A glutamine on an exposed helix lay at the centre of this site on a bacterial ABM domain-containing protein, and the heavy-chain loops of an antibody Fv were modelled around it. Every structure here was computed, and every statement about binding rests on a prediction of the interface, not on a measurement.

Target sequence: MILVTTRMKVLSEKRLELSQTLTSLSDSTRMEKGCQSCDFCQSIEDENQLFLLEEWDTRENLMTHLKSEHFKVLLGAMNFLQEPYKRMFHTVFYPKGMGKISAGNKRQNLIRLSSNL

Starting antibody: VH: EVQLVESGGGLVQPGRSLRLSCAASGFTLSSYQMHWARQVPGKGLEWVSGILPLTGYIEYADSVKGRFAMSRDNAKNSLYLEMNSLRTEDTALYYCAKRLFSFTVRTYVALDVWGQGTTVTVSS VL: DIQMTQSPSSLSASVGDRVTITCRASQSIQRGLSWYQQKPGKAPKLLINSASNLQSGVPPWFSGSGSGTDFTLTISSLQPEDFATYYCQQGKLLPLTFGQGTKVEIK

A model of the two together, with the target as the first chain:
């Protein structure tokens, strides 16, 4: 499983606009093959500090996403930050004896478009 | 005061083109997700297209994709809908509408400001 | 596409009546339902977002409830200005889709 973290510090005057874009993109990304989760987050301590948290099942499905139109829209939106964004890719394993996540909590793969564009 | 005003409707023959305009006042149009919707006589409301702020990414209803082109002019604070290859089923009252969005109301799309609409009639 | 079905298509009521309009989605939309009021010759007016969040300036005798697939708009005491057509709209997935409307008429 691959965890992708994107840290963004938005210009205060563009926070409204970027938040709409990130909400739309996270909804659309959540529908893509291999996306296990996609969450748009805002820091309680700094309203301009935004995050996208994504979980992908395979490298292949993540690479398909990175070539997608939705990802290109995300990259275009990164021009409205106080500083360059930071995107990190993490390989995540479930260690033995640390507990387990139930397979019954798997996200359904739905072919639907987000209303948030 | 926040206002949307549509214009450019009219009577046209099938296969022809028409361009609708939507002028915004009281807010910066490019700061919000904006939509076109239409009200078909006897059938109610139908979503047509939407455009994101910043990037201007656009989605279309399947019924109009490839025929309609939505655009935005930030300098004029206006939206446009270029309608090509018009069909009789495109006959409707066309609205532009603004998405309600705030950090407390952001998960689902609701349309909080509507224009009064402009009528498009496609008939032989 | 998510189909939205309203009931009833129309109703007649007297001032002071409790009015209930239902809306059903063909699949779960969580809380992604809005209610609109439309008077003749006017644009739709947003009353309720996110199933139950009343818009500023909307009278307190309007309320919304529900989640998943089944939603209700309640007018607890119908006023003369509330005779209108009411629409539900799902805002979870594109295309946005609307119910067919419920016309509330004076008895």
């Amino acid at each position: 499983m691959i965890l992708v973290t994107t840290r963004m510090k938005v210009l205060s005057e563009k926070r409204l606009e970027l938040s709409q874009t990130l909400t739309s993109l996270s909804d659309s990304t959540r529908m893509e093959k291999g996306c296990q989760s996609c969450d748009f987050c805002q820091s309680i301590e700094d309203e301009n500090q935004l995050f996208l948290l994504e979980e992908w099942d395979t490298r292949e499905n993540l690479m398909t996403h990175l070539k997608s139109e939705h990802f290109k829209v995300l990259l275009g939106a990164m021009n409205f930050l106080q500083e360059p964004y930071k995107r990190m890719f993490h390989t995540v394993f479930y260690p033995k004896g640390m507990g387990k996540i139930s397979a019954g909590n798997k996200r359904q793969n739905l072919i639907r478009l987000s209303s948030n564009l | 005061e926040v206002q949307l005003v549509e214009s450019g409707g009219g009577l046209v023959q099938p296969g022809r083109s028409l361009r609708l305009s939507c002028a915004a006042s009281g807010f910066t149009l490019s700061s919000y997700q904006m939509h076109w919707a239409r009200q078909v006589p006897g059938k109610g409301l139908e979503w047509v297209s939407g455009i994101l702020p910043l990037t201007g990414y656009i989605e279309y209803a399947d019924s109009v994709k490839g025929r309609f082109a939505m655009s935005r002019d930030n300098a004029k604070n206006s939206l446009y809908l270029e309608m090509n290859s018009l069909r009789t089923e495109d006959t409707a009252l066309y609205y532009c509408a603004k998405r309600l969005f705030s950090f407390t109301v952001r998960t689902y799309v609701a349309l909080d400001v509507w224009g009064q609409g402009t009528t498009v009639t496609v008939s032989s | 596409d998510i189909q939205m079905t309203q009931s009833p298509s129309s109703l007649s009521a007297s001032v002071g009546d409790r009015v209930t309009i239902t809306c059903r989605a063909s699949q779960s939309i969580q809380r992604g339902l809005s209610w609109y009021q439309q008077k003749p010759g006017k644009a739709p007016k947003l009353l309720i977002n996110s199933a139950s969040n009343l818009q500023s300036g909307v009278p307190p005798w309007f309320s919304g409830s529900g989640s998943g697939t089944d939603f209700t708009l309640t007018i607890s005491s119908l006023q003369p200005e509330d005779f209108a057509t009411y629409y539900c709209q799902q805002g979870k997935l594109l295309p946005l889709t609307f119910g067919q409307g419920t016309k509330v008429e004076i008895k």

Residues are numbered sequentially along each chain, not by an antibody convention. In the starting design, heavy CDR-H1 met target Leu16, Glu17 and Gln20. CDR-H2 stretched from that helix to target Val73 through Phe80, and CDR-H3 lay against the first helix and target Gln42.

The first step put serine in place of heavy Phe101, a CDR-H3 residue resting on target Leu16, Ser19 and Gln20. The result was a large predicted loss, and the starting design remained the current lead. The variant could not be placed on the target with confidence. Serine is small and polar, and probably could not cover the helix surface as the ring had.

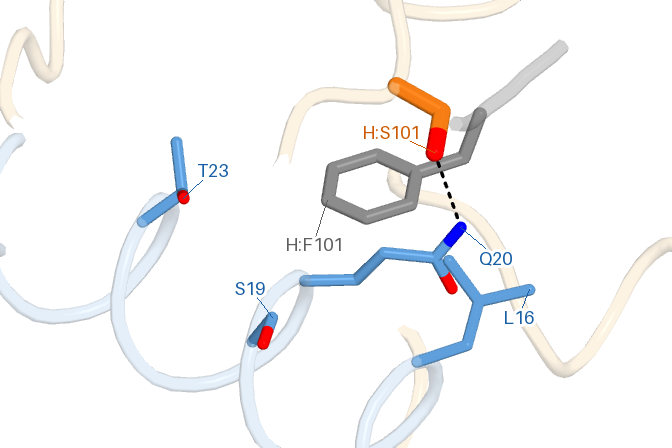
Serine (orange) in place of heavy Phe101 (gray), with target Leu16, Ser19, Gln20 and Thr23 in blue. Here and below, any dashes link polar atoms that lie close in one sampled model; only those that persist from model to model count as bonds in the text.

The next step combined serine in place of heavy Phe101 with tyrosine in place of light Leu94 and methionine in place of light Leu96. Neither CDR-L3 leucine had touched the target consistently. This too brought a large predicted loss and was dropped. The pose was again uncertain. Serine alone had done as much, so little could be learned about the light substitutions except that they offered no rescue.

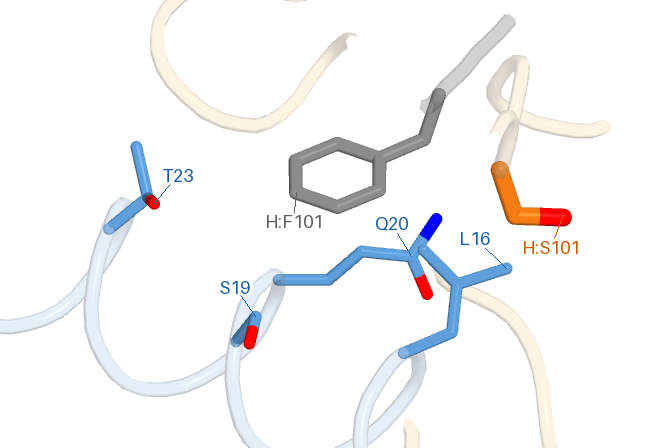
Serine in place of heavy Phe101, beside target Leu16, Ser19, Gln20 and Thr23.

Valine was then tried in place of heavy Leu54, which reached from CDR-H2 to target Glu17, Leu18 and Phe80. The predicted loss was large, and the leucine stayed. No reliable pose emerged. Valine is also hydrophobic, but it is shorter and branches close to the backbone, so it likely fell short of part of this largely nonpolar patch.

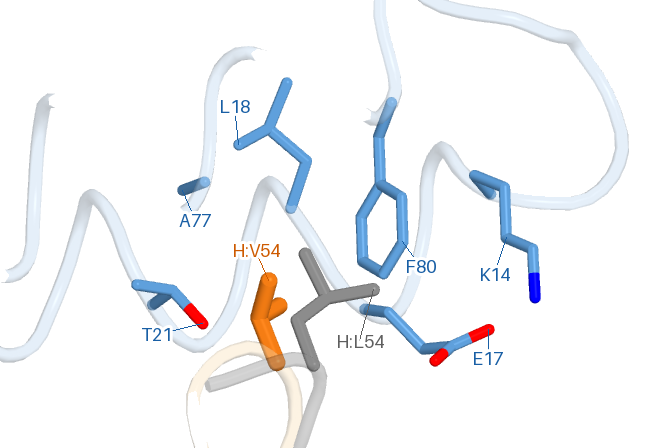
Valine in place of heavy Leu54, among target Lys14, Glu17, Leu18, Thr21, Ala77 and Phe80.

Serine in place of heavy Thr55 removed a methyl group from the neighbouring residue, which lay against target Val73, Gly76 and Ala77. A large predicted loss followed, leaving the current lead unchanged. The model gave no dependable binding arrangement. Because serine retains the hydroxyl, the methyl probably mattered, perhaps by filling the shallow surface left by the target's glycine and alanine.

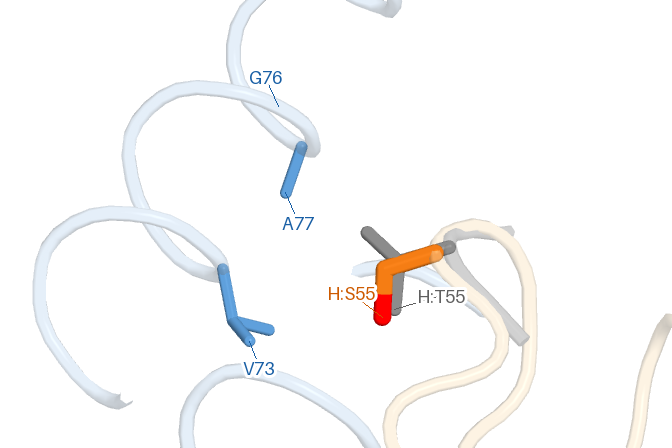
Serine in place of heavy Thr55, facing target Val73, Gly76 and Ala77.

The fifth step introduced lysine in place of heavy His35, a CDR-H1 residue with no persistent target contact. It gave a predicted gain and became the current lead. The lysine made no persistent contact either, but heavy Glu59 now formed a hydrogen bond with target His70. The effect may have been indirect, through the positioning of nearby loops.

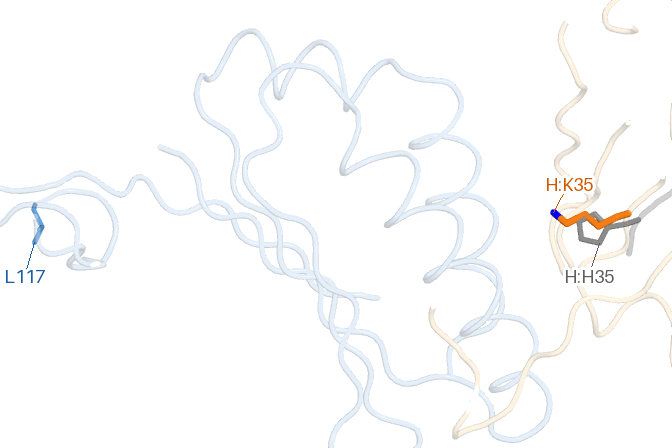
Lysine in place of heavy His35, shown with target Leu117.

On that background came isoleucine in place of heavy Gln33, which shared a backbone hydrogen bond with target Gln20. The outcome was a predicted gain, and the substitution was carried forward. Isoleucine kept the hydrogen bond and also packed against Gln20, while heavy Pro53 lost its own packing there. Heavy Phe103 picked up target Leu16 and Ser19, although heavy Arg106 came close to the similarly charged target Arg30. A compact nonpolar side chain probably fitted well against the methylene groups of Gln20.

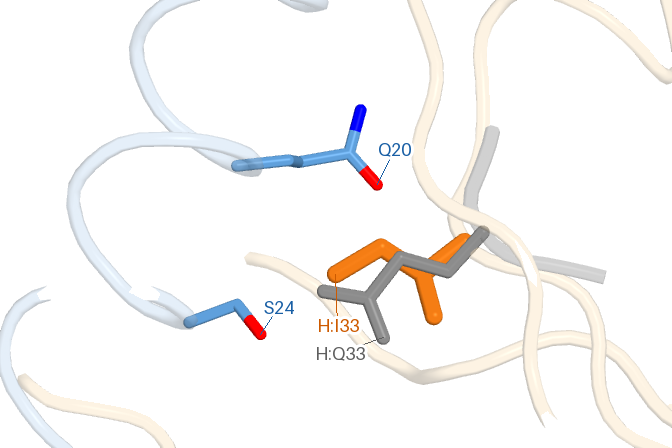
Isoleucine in place of heavy Gln33, next to target Gln20 and Ser24.

The following step joined valine in place of heavy Leu54, valine in place of heavy Phe103 and lysine in place of light Leu93. Leu54 had contacted target Glu17, Leu18 and Phe80; Phe103, target Arg15, Leu16 and Ser19; and Leu93, target Met31. The combination produced a large predicted loss and was discarded. Val54 kept Glu17 and Phe80 but missed Leu18, and neither Val103 nor Lys93 held on to the target. Heavy Ser31 lost its hydrogen bond to target Glu17, while heavy Phe101 added target Thr23. Reduced nonpolar packing was the likely cause, but Val54 had already been costly alone, so the shares of the other substitutions were unknown.

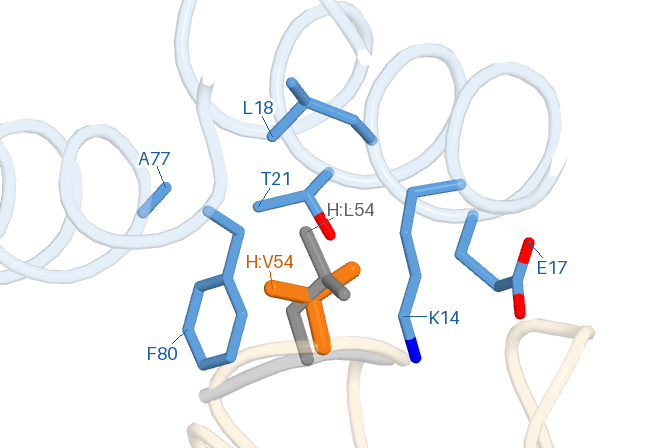
Valine in place of heavy Leu54, with target Lys14, Glu17, Leu18, Thr21, Ala77 and Phe80.

Isoleucine was tested in place of heavy Leu52, a CDR-H2 residue that only grazed target Thr21, Ser24 and Val73. This registered as a predicted loss, so leucine was retained. Yet the isoleucine packed against Thr21, and heavy Pro53 regained target Gln20. The contacts did not explain the result; branching nearer the backbone may have suited the loop less well.

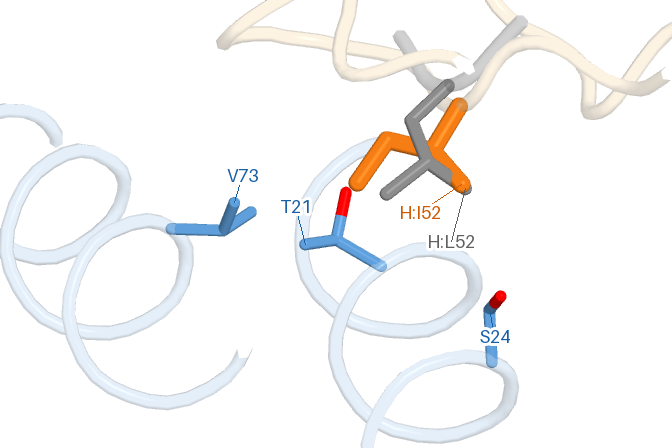
Isoleucine in place of heavy Leu52, near target Thr21, Ser24 and Val73.

Glutamate in place of heavy Arg99 reversed a charge at the base of CDR-H3, where the arginine had brushed target Thr23, Ser24 and Asp27. A predicted gain made this variant the current lead. The glutamate had no lasting contact with the target, so the benefit had no direct explanation. It may have eased crowding or balanced the positive charge introduced at heavy Lys35.

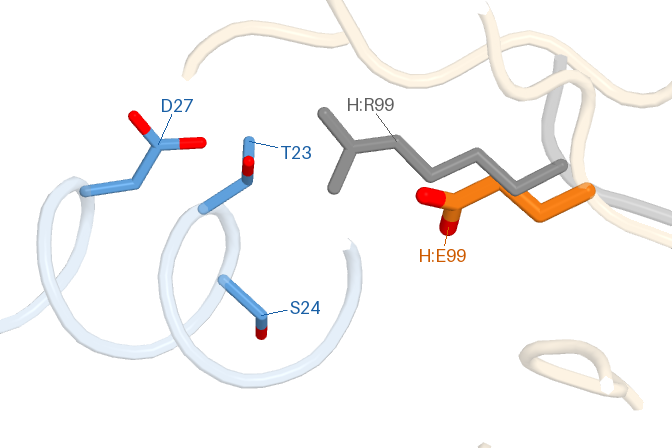
Glutamate in place of heavy Arg99, opposite target Thr23, Ser24 and Asp27.

The tenth step brought arginine in place of heavy Ser31, glycine in place of light Leu93 and lysine in place of light Pro95. Ser31 had packed and hydrogen-bonded with target Glu17 and shared a backbone hydrogen bond with target Gln20. Leu93 had rested on target Met31, and Pro95 had no regular contact. Together the substitutions yielded a predicted gain, and all were kept. Arg31 formed a salt bridge with Glu17, packed against it and target Leu16, and preserved the bond to Gln20. Gly93 exchanged Met31 for a backbone hydrogen bond with target Asp27, Lys95 stayed clear of the target, and heavy Leu52 settled against target Thr21. Charge pairing and a closer approach of CDR-L3 were both plausible contributors, but no substitution was tested separately.

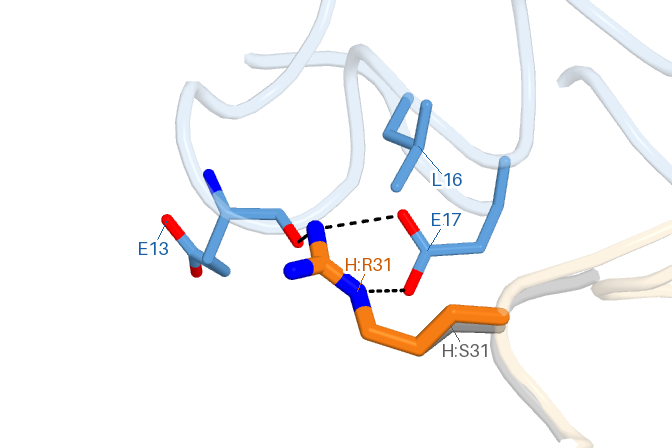
Arginine in place of heavy Ser31, alongside target Glu13, Leu16 and Glu17.

Next came asparagine in place of light Lys92, a CDR-L3 residue in marginal contact with target Asp27. Predicted binding was essentially unchanged, and the current lead stood. The asparagine packed against Asp27 and hydrogen-bonded to its backbone. At the edge of the interface, such a bond may have done little more than replace one to water.

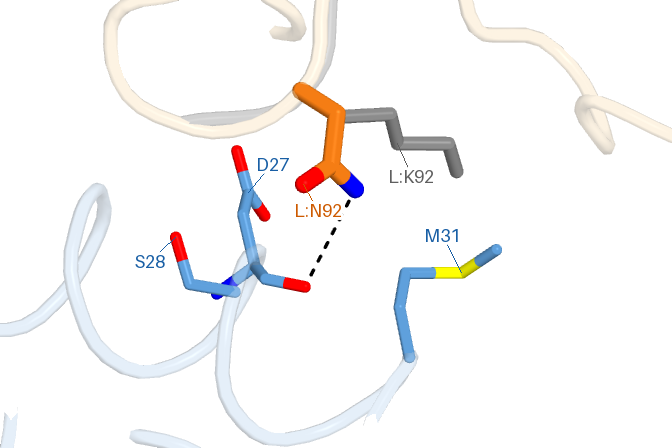
Asparagine in place of light Lys92, near target Asp27, Ser28 and Met31.

Glutamine in place of heavy Phe101 revisited the ring lying on target Leu16, Ser19 and Gln20. The step ended in a large predicted loss and was not adopted. Glutamine reached Leu16 and Gln20 but not Ser19. Heavy Phe103 lost target Arg15 and light Gly93 lost its bond to target Asp27, although heavy Pro53 regained Gln20. Taken with the serine result, this suggested that the position needed a broad nonpolar face, which a longer polar side chain could not supply.

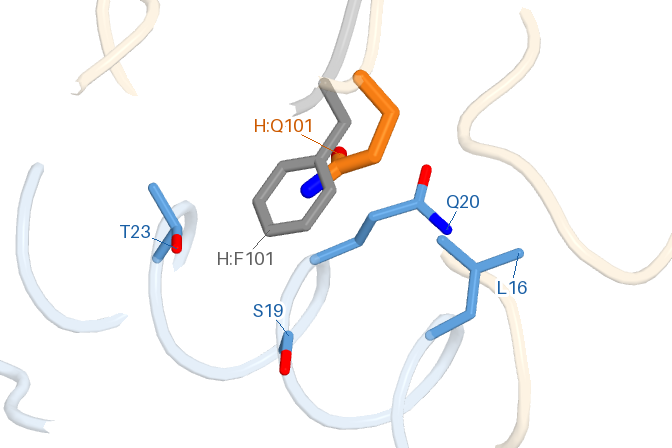
Glutamine in place of heavy Phe101, against target Leu16, Ser19, Gln20 and Thr23.

Histidine was then placed at heavy Ile33, which packed against target Gln20 and shared a backbone hydrogen bond with it. There was a large predicted loss, and isoleucine was kept. The complex could no longer be modelled with confidence. A rigid ring probably fitted poorly in a space that had accepted flexible glutamine and favored compact isoleucine.

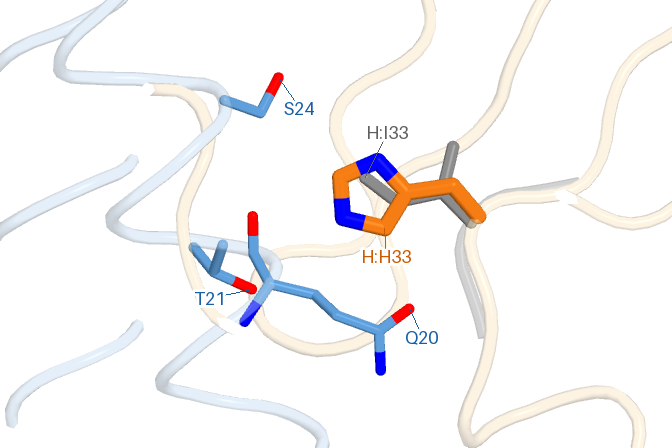
Histidine in place of heavy Ile33, laid onto the earlier design's pose, with target Gln20, Thr21 and Ser24.

Arginine in place of light Lys92 kept the positive charge of the residue that skimmed target Asp27. Neither a predicted gain nor a loss was evident, so the current lead was retained. The arginine lay against target Met31 and formed no salt bridge. Lysine, asparagine and arginine thus behaved alike, consistent with a tolerant position on the rim.

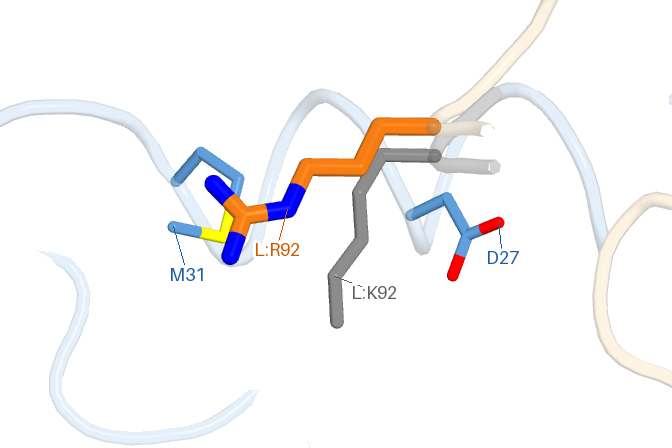
Arginine in place of light Lys92, beside target Asp27 and Met31.

The best design was the one reached at the tenth step, with a large predicted gain over the start and a confidently modelled interface. It carried heavy Arg31, Ile33, Lys35 and Glu99, together with light Gly93 and Lys95.

Final antibody: VH: EVQLVESGGGLVQPGRSLRLSCAASGFTLSRYIMKWARQVPGKGLEWVSGILPLTGYIEYADSVKGRFAMSRDNAKNSLYLEMNSLRTEDTALYYCAKELFSFTVRTYVALDVWGQGTTVTVSS VL: DIQMTQSPSSLSASVGDRVTITCRASQSIQRGLSWYQQKPGKAPKLLINSASNLQSGVPPWFSGSGSGTDFTLTISSLQPEDFATYYCQQGKGLKLTFGQGTKVEIK

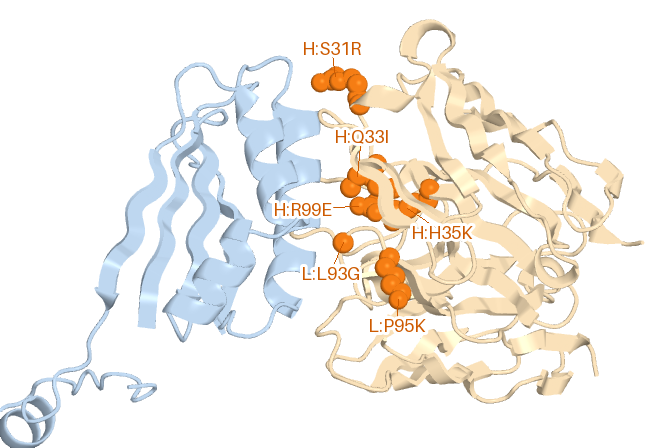
The final complex, with the target in pale blue, the antibody in pale orange and the side chains that differ from the start as orange spheres.

Overall, the predictions favored a binder whose heavy chain covered the helix around target Glu17 and Gln20 with closely fitted nonpolar side chains. These were phenylalanine at heavy 101 over target Leu16, Ser19 and Gln20, isoleucine at heavy 33 against Gln20, and leucine at heavy 54 reaching target Leu18 and Phe80. Threonine was favored at heavy 55, against target Val73, Gly76 and Ala77, and leucine at heavy 52. Heavy Phe103 also contributed packing but was never varied alone. Arginine at heavy 31, paired with target Glu17, and glycine at light 93, near target Asp27, were supported only as part of a group. Lysine at heavy 35 and glutamate at heavy 99 were favored without direct contact, while light 92 accepted each polar residue tried. The predictions argued against shortening heavy 54 or 55, a polar side chain at heavy 101, histidine at heavy 33 and isoleucine at heavy 52.